Designing a Minibinder for a DUF4157 Domain-Containing Protein

The target is a DUF4157 domain-containing protein from Verrucomicrobiota.

Target sequence: MSLEALLPILLPKAIAWGEEKAKDVIARGRELLPAELLIARRVGVQYPERIRLLLTKQIPFPEDPQLAEVARRLGLFFTEMNGLTLGYAIIVRQGCLSSRLLSHECRHVYQYEQAGGIANFLKEYLQSVVQFGYYNSPFEQDARAHEIEWIGP

Starting binder sequence: MSREKLREYARYIRNAIEMIDLNLDVLDDPSQGLSEGDLRALLRAVRYYAAKVREYARGFEEELARS

A model of the two together, with the target as the first chain:
């Protein structure tokens, strides 16, 4: 079955997983620090105070076999995944937090805000990845275009 | 010695220094209107990342010493 045919069938499970993980991160994560709030505002986040950041050893991966298989076919959660954003929840691998990564993930928070929440954004995002691939998804292109690399003097 | 691990430690050090620089630049910016609590949080973040640099540098040296 093609990914285009599978996506509508699995989307409710993907949304449920995303909402569950976001809830966990909102409960366990920390607020952004003043410098991090600056970054979030610069990439357009309307309510940066709602963001919760969780540093973890491993980015969570869907345990449902069907979600896991589709995620692998889409190239999501592969070895290069250092950050994951779900609504106002940002998850970052320990050691990987940088201004560049934080700005990228905060731009995804902005995208969730514009879409009106997790369900709406995940629908649009996953459709774009099926259509264009992960790297060429307009949402990933937009996030990369807004990255802020803090080089210092 | 794993070259992949050495590169990873170097990347972690670079990330931590970048976060130090960011927090210091915000501390140094009078236009931010920072509260006393904000200043303490920024200083705490700087100290945290300095400790991480020391931790990652030790990890790098230990990995380099492995034959």
């Amino acid at each position: 079955m093609s990914l285009e045919a599978l996506l509508p069938i699995l989307l409710p499970k993907a949304i449920a997983w995303g909402e569950e993980k976001a809830k966990d991160v909102i409960a366990r994560g920390r607020e952004l620090l003043p410098a991090e709030l600056l970054i979030a505002r610069r990439v357009g986040v309307q309510y940066p105070e709602r963001i919760r950041l969780l540093l973890t050893k491993q980015i969570p991966f869907p345990e449902d076999p069907q979600l896991a298989e589709v995620a692998r076919r889409l190239g999501l959660f592969f070895t290069e995944m250092n950050g994951l954003t779900l609504g106002y929840a940002i998850i970052v691998r320990q050691g990987c937090l940088s201004s560049r990564l934080l700005s990228h993930e905060c731009r995804h928070v902005y995208q969730y805000e514009q879409a009106g929440g997790i369900a709406n954004f995940l629908k649009e995002y996953l459709q774009s990845v099926v259509q264009f691939g992960y790297y060429n998804s307009p949402f990933e292109q937009d996030a990369r275009a807004h990255e802020i690399e803090w080089i210092g003097p | 010695m794993s070259r992949e691990k050495l590169r990873e430690y170097a990347r972690y050090i670079r990330n931590a220094i970048e976060m130090i620089d960011l927090n210091l630049d915000v501390l140094d910016d009078p236009s931010q209107g920072l509260s006393e609590g904000d200043l303490r949080a920024l200083l705490r973040a700087v100290r945290y990342y300095a400790a991480k640099v020391r931790e990652y540098a030790r990890g790098f040296e230990e990995e380099l010493a492995r034959s």

All structures and binding effects described here are computed predictions, and none has been measured.

1. The starting binder is the first baseline, the best design so far. Leu22Ile alters a residue in its first helix that rests against the target's Ala35, Ile39 and Trp150. In which direction does predicted binding move? Downward: it deteriorates. Ile22 keeps Trp150 and meets the target's Ser99, but leaves Ala35 and Ile39, while binder Glu18 loses some of its hydrogen bonding. Branching closer to the backbone probably suits this hydrophobic patch less well. Leu22 stays.

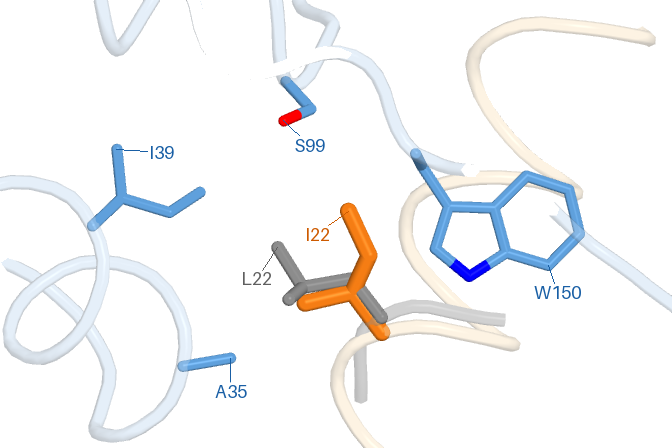
Leu22Ile beside target Ala35, Ile39, Ser99 and Trp150, with the old side chain gray, the new one orange and target residues blue. These views use one predicted model apiece and draw its polar contacts as dashes; some don't hold up in repeat predictions, and the text doesn't count them.

2. Tyr12Phe removes the hydroxyl from a first-helix ring lying against the target's Gly95. What is the predicted effect on binding? Positive. Phe12 lies against the same glycine, so the contacts do not explain the gain. Possibly the hydroxyl was costly to shield from water. This variant becomes the baseline.

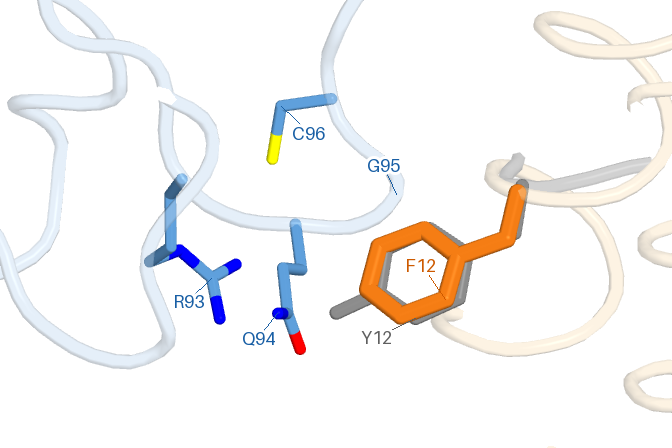
Tyr12Phe with target Arg93, Gln94, Gly95 and Cys96.

3. Leu34Met + Leu42Lys + Tyr48Phe alters the binder's loop and second helix. Leu34, in the loop, has no lasting target contact, Leu42 sits against the target's Pro34 and Ala35, and Tyr48 grazes its Leu55. Is predicted binding weaker or stronger? Much weaker. The variant cannot be placed reliably on the target. A charged lysine may sit poorly on that nonpolar surface, but the replacements cannot be judged separately. None is kept.

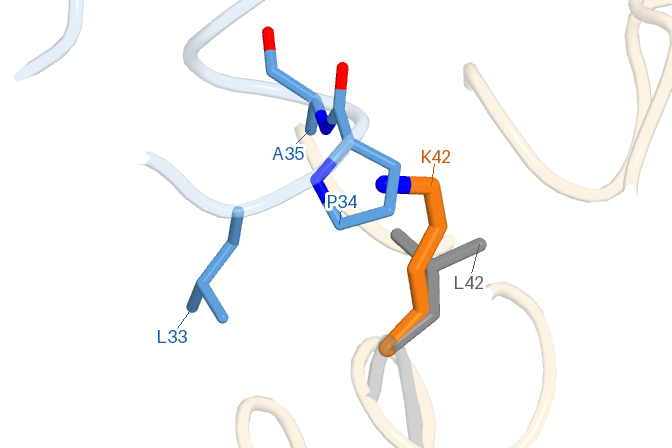
Leu42Lys, overlaid on the baseline pose, near target Leu33, Pro34 and Ala35.

4. Val26Phe enlarges a first-helix residue that touches the target's Ala35. Does it make this a weaker binder in the model? Yes, weaker. Phe26 reaches the target's Pro34 and Leu38 as well as Ala35, but binder Asn15 and Asp21 lose their packing against target Ser98 and Gly152, respectively. The bulky ring may shift the helix, paying for local contact with a poorer fit elsewhere. Val26 stays.

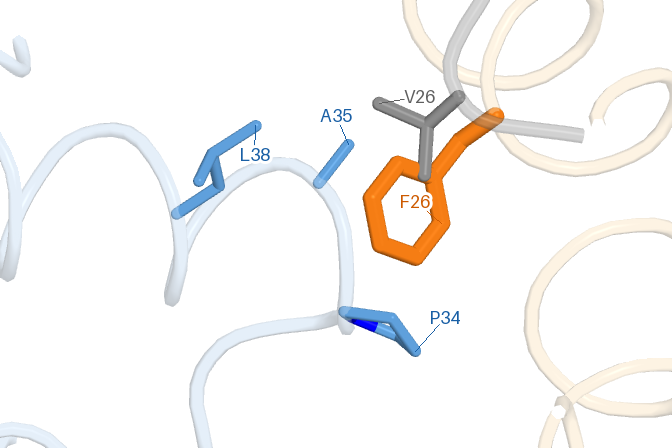
Val26Phe with target Pro34, Ala35 and Leu38.

5. Leu34Phe puts an aromatic ring in the binder's loop, where leucine has no consistent contact with the target. Which way does predicted binding go? Downward. Phe34 only brushes the target's Pro34 and Leu38, which offers no clear explanation. The ring may remain largely exposed or disturb the loop. The baseline stands.

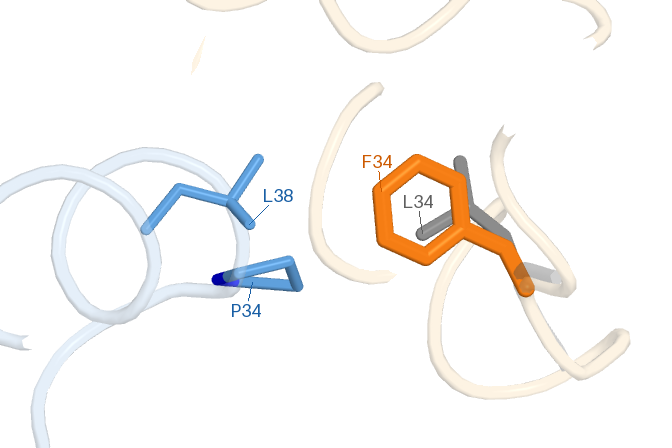
Leu34Phe near target Pro34 and Leu38.

6. Asn15Arg + Met19Glu + Leu34Ser alters the first helix and the loop. Binder Asn15 hydrogen-bonds to the backbone of target Gly95 and touches Ser98, Met19 lies on target Leu97 and Ser98, and Leu34 has no regular partner. What is the predicted effect? Negative, and strongly so. No dependable binding arrangement emerges. Losing the asparagine's hydrogen bond and placing a charge against Leu97 are both plausible causes, though neither is isolated. The variant is dropped.

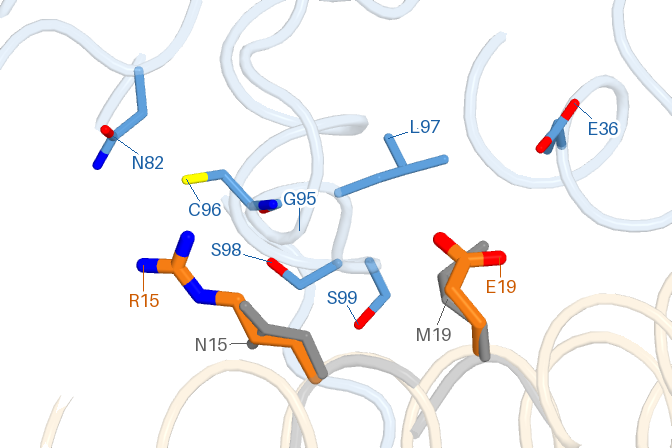
Asn15Arg and Met19Glu, overlaid on the baseline pose, with target Gly95, Cys96, Leu97 and Ser98.

7. Glu18Tyr + Asp38Ala + Ala45Gly spans both binder helices. Glu18, in the first, hydrogen-bonds to the side chain and backbone of target Ser99, packs against Trp150 and lies near the like-charged Glu149. In the second, Asp38 touches target Pro34 and Ala45 skims target Leu33. Weaker or stronger, as predicted? Far weaker. The binder's position becomes uncertain. Tyrosine may be unable to reproduce the bonds to Ser99, and glycine tends to destabilize helices, but their shares are unknown. The baseline is retained.

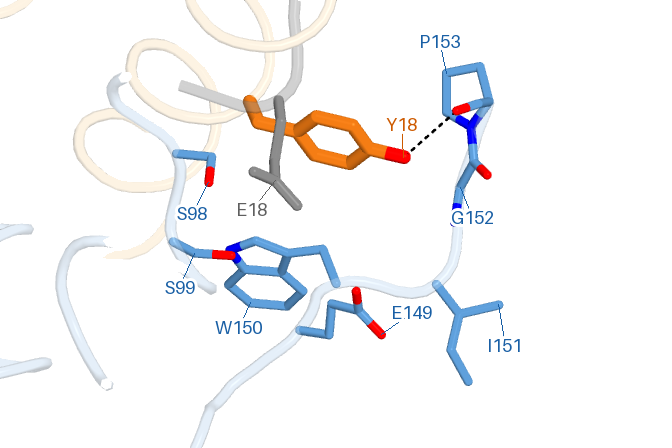
Glu18Tyr with target Ser98, Ser99, Glu149 and Trp150.

8. Glu8Gln + Tyr49Phe + Tyr56Phe removes a charge and two hydroxyls. Glu8, in the binder's first helix, forms a salt bridge with target Arg93. In the second helix, Tyr49 lightly touches target Arg30, Glu36 and Leu97, and Tyr56 grazes Gly95. Is this variant predicted to be a weaker binder? Yes, much weaker. Phe49 settles against Leu97, Phe56 against Gly95, and binder Glu55 gains a hydrogen bond to target Gln94, but Gln8 hardly reaches Arg93. The lost salt bridge may outweigh these gains, although the missing hydroxyls could also matter. Nothing carries forward.

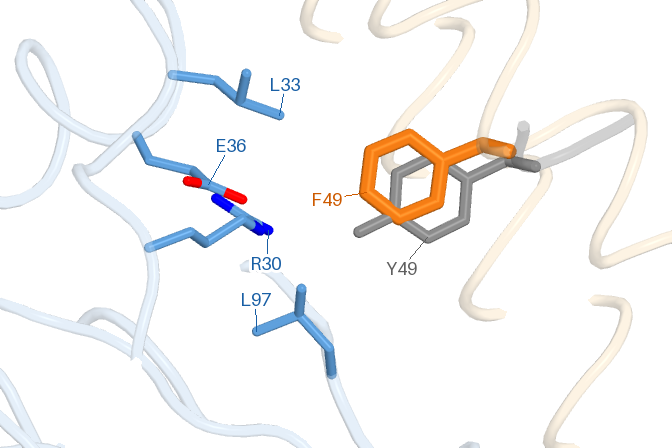
Tyr49Phe with target Arg30, Leu33, Glu36 and Leu97.

9. Glu18Arg reverses the charge of the binder residue that bonds to target Ser99 and sits near target Glu149. In which direction does computed binding change? Sharply downward. The model finds no convincing placement. Attraction to Glu149 might seem useful, but arginine is long and donates hydrogen bonds, whereas the backbone NH of Ser99 needs an acceptor. That mismatch probably dominates. The replacement is discarded.

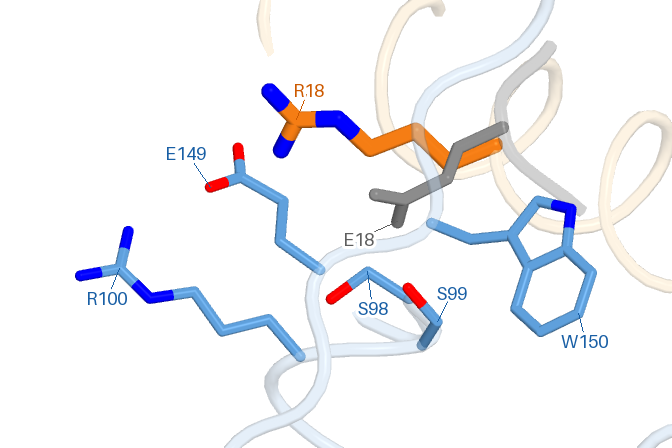
Glu18Arg, overlaid on the baseline pose, with target Ser99, Arg100, Glu149 and Trp150.

10. Glu8Asn puts a shorter, neutral side chain in place of the binder's salt-bridge partner for target Arg93. What is the predicted effect? Negative, by a wide margin. Asn8 makes no lasting target contact, and along the same helix Asn15, Met19 and Asp21 all lose packing. Together with the Gln8 variant, this suggests that a negative charge within reach of Arg93 helps seat the helix. Glu8 stays.

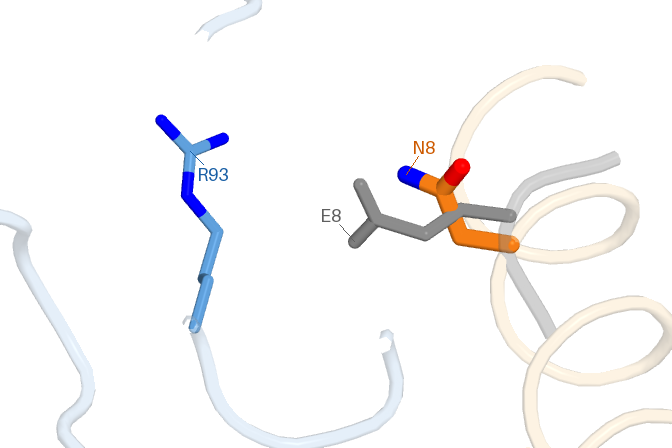
Glu8Asn with target Arg93.

11. Tyr56Ser removes a ring from the binder's second helix that only just reaches target Gly95. Is modelled binding weaker or stronger? Weaker. Ser56 has no consistent target contact. So light a contact hardly explains the decline, though the ring may also support the binder's fold, and serine is a poorer helix former. Tyr56 stays.

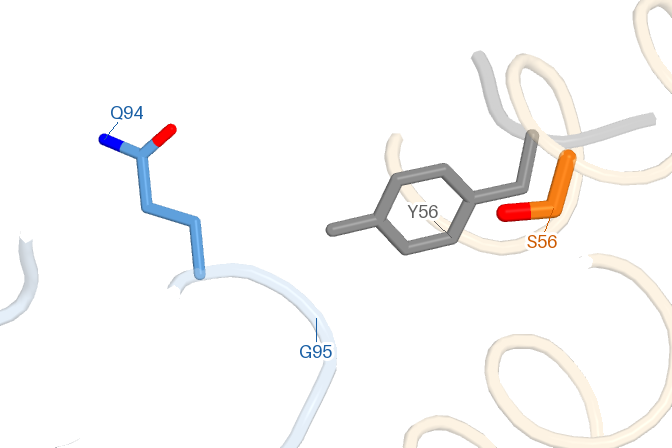
Tyr56Ser near target Gln94 and Gly95.

12. Phe12Met + Asp21Ser + Leu22Trp changes the binder's first helix. Phe12 rests on target Gly95, Asp21 on Gly152, and Leu22 on Ala35, Ile39 and Trp150. Does this weaken predicted binding? Yes, greatly. The complex has no trustworthy modelled arrangement. Tryptophan could overcrowd a site where even isoleucine fares worse than leucine, but the other replacements may contribute. The baseline holds.

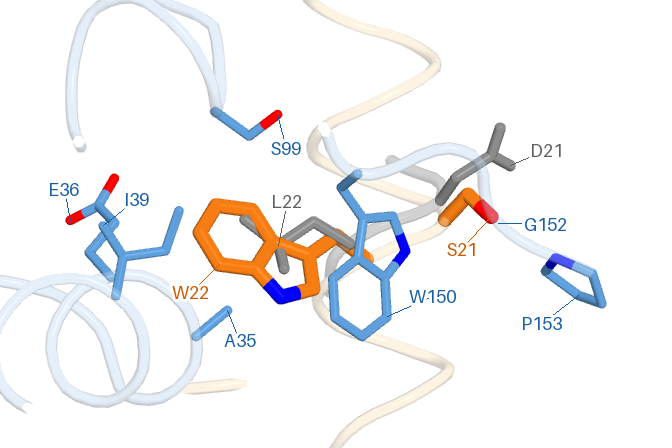
Leu22Trp and Asp21Ser with target Ala35, Ile39, Trp150 and Gly152.

13. Glu18Ala trims the binder side chain that hydrogen-bonds to target Ser99, packs against Trp150 and lies near Glu149. Which direction does predicted binding take? Steeply downward. Ala18 merely brushes Trp150, and the bonds to Ser99 are gone. Any relief from repulsion by Glu149 appears too small to make up for them. Alanine is not adopted.

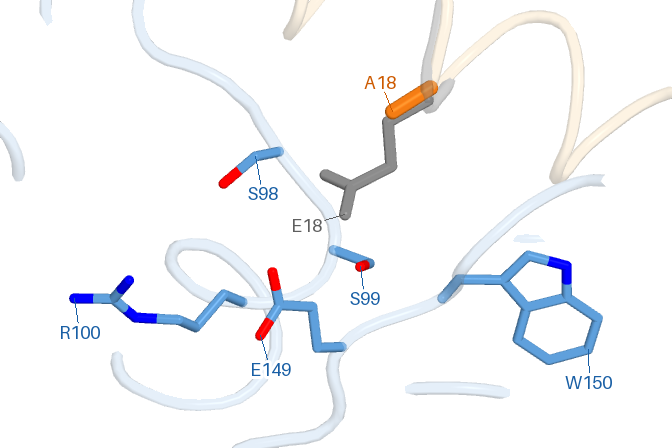
Glu18Ala with target Ser98, Ser99, Glu149 and Trp150.

14. Glu18Asp shortens the same binder side chain, the partner of target Ser99 and neighbor of Glu149 and Trp150, by one carbon. What is the computed effect on binding? Positive, and markedly so. Asp18 keeps the bonds to the side chain and backbone of Ser99, trades packing on Trp150 for target Ser98, and no longer lies close to Glu149. The shorter, less flexible side chain probably holds its carboxylate where it is useful, with less repulsion. This variant becomes the baseline, carrying Phe12 and Asp18.

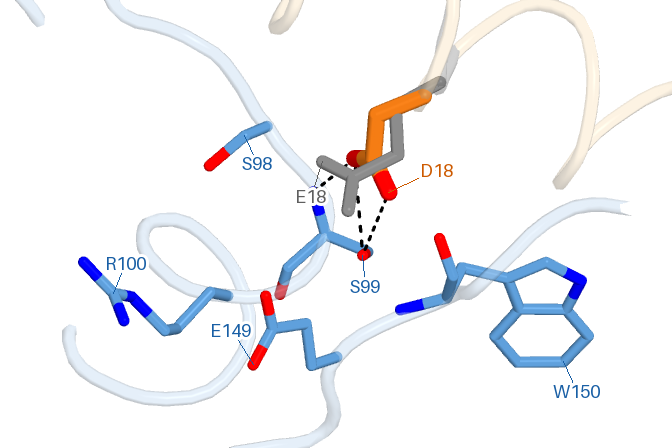
Glu18Asp with target Ser98, Ser99, Glu149 and Trp150.

15. Arg11His + Asn15Tyr + Asp21Pro falls within the binder's first helix. Arg11 has no regular target contact, Asn15 bonds to the backbone of target Gly95 and touches Ser98, and Asp21 meets target Gly152. Weaker or stronger, according to the prediction? Far weaker. No reliable docking position is found. Proline may break the helix, and tyrosine may not fit where asparagine bonds, but neither is tested alone. All are discarded.

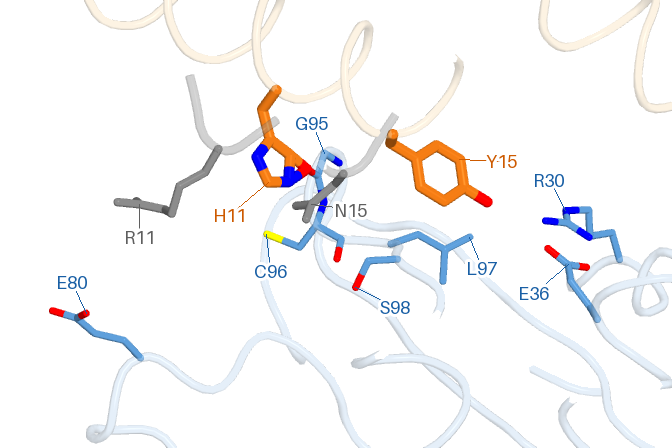
Asn15Tyr and Arg11His near target Glu80, Gly95, Cys96 and Ser98.

16. Asp18Thr + Leu42Trp + Tyr49Phe involves both binder helices. Asp18 bonds to target Ser99 and packs against Ser98, Leu42 covers target Pro34 and Ala35, and Tyr49 skims target Arg30, Glu36 and Leu97. Is the result a weaker binder in the model? Yes, much weaker. Thr18 touches target Trp150 without bonding to Ser99, Trp42 keeps only Pro34, and Phe49 packs against target Leu33 and Leu97. Binder Tyr48 gains a hydrogen bond to Arg30, while binder Met19, Val26 and Asp38 lose contacts. Losing the carboxylate is a likely contributor, given the alanine result, though it is not isolated here. The baseline is unchanged.

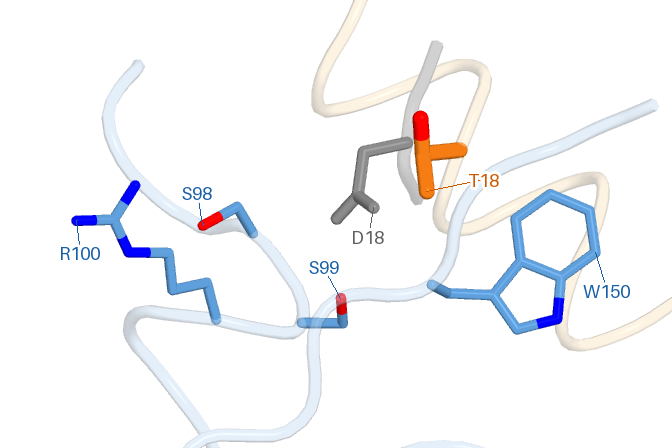
Asp18Thr with target Ser98, Ser99, Arg100 and Trp150.

17. Arg11Lys + Asp21Glu + Leu42Thr makes two charge-preserving swaps in the binder's first helix and a polar one in the second. Arg11 has no steady partner, Asp21 touches target Gly152, and Leu42 rests on target Pro34 and Ala35. In which direction does predicted binding move? Upward: it improves. Glu21 packs against target Ile151, and binder Leu34 now meets target Pro34. However, Thr42 only grazes Pro34, and Lys11 lies near the like-charged target Arg93. The new packing or glutamate's greater helix preference may help, but no single replacement can be credited. All three are kept.

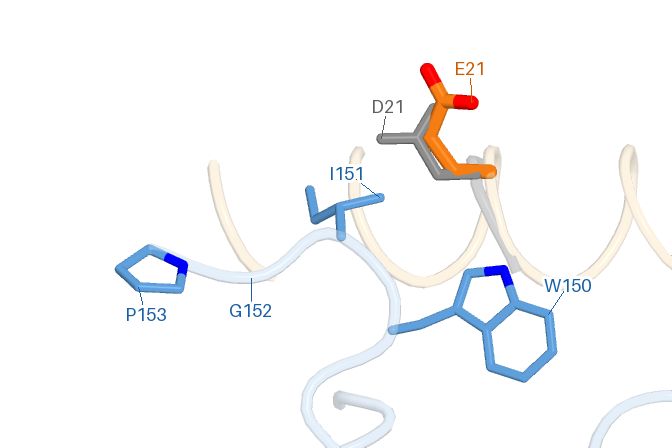
Asp21Glu with target Trp150, Ile151, Gly152 and Pro153.

This last variant is the best overall. It carries Arg11Lys + Tyr12Phe + Glu18Asp + Asp21Glu + Leu42Thr, has a confidently modelled interface, and is predicted to bind far better than the starting design.

Final binder sequence: MSREKLREYAKFIRNAIDMIELNLDVLDDPSQGLSEGDLRATLRAVRYYAAKVREYARGFEEELARS

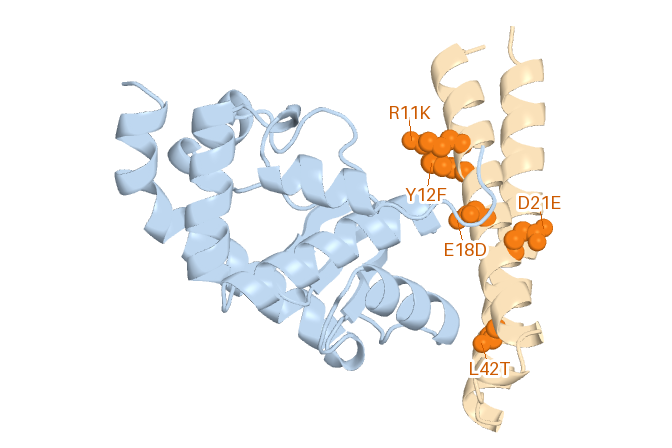
The final complex, with the target pale blue, the binder pale orange and side chains that differ from the start as orange spheres.

The predictions favor a binder whose first helix carries most of the interface. Its clearest needs are acidic: glutamate at binder position 8 to reach target Arg93, and a carboxylate at 18, preferably aspartate, to bond with target Ser99. Phenylalanine is preferred to tyrosine at 12, against target Gly95. Leucine at 22 suits the target's Ala35, Ile39 and Trp150, and compact valine at 26 suits Ala35.

The best design also keeps Asn15 bonded to the backbone of target Gly95, Met19 against target Leu97, and Asp25 bonded to target Trp150, although none is tested alone. Lys11, Glu21 and Thr42 are supported only as a set.

The predictions argue against neutralizing binder position 8 or 18, reversing the charge at 18, using isoleucine at 22, adding a ring at 26 or 34, and shrinking Tyr56 to serine. Extra contacts alone are a poor guide, since several variants gain them and are still predicted to bind less well.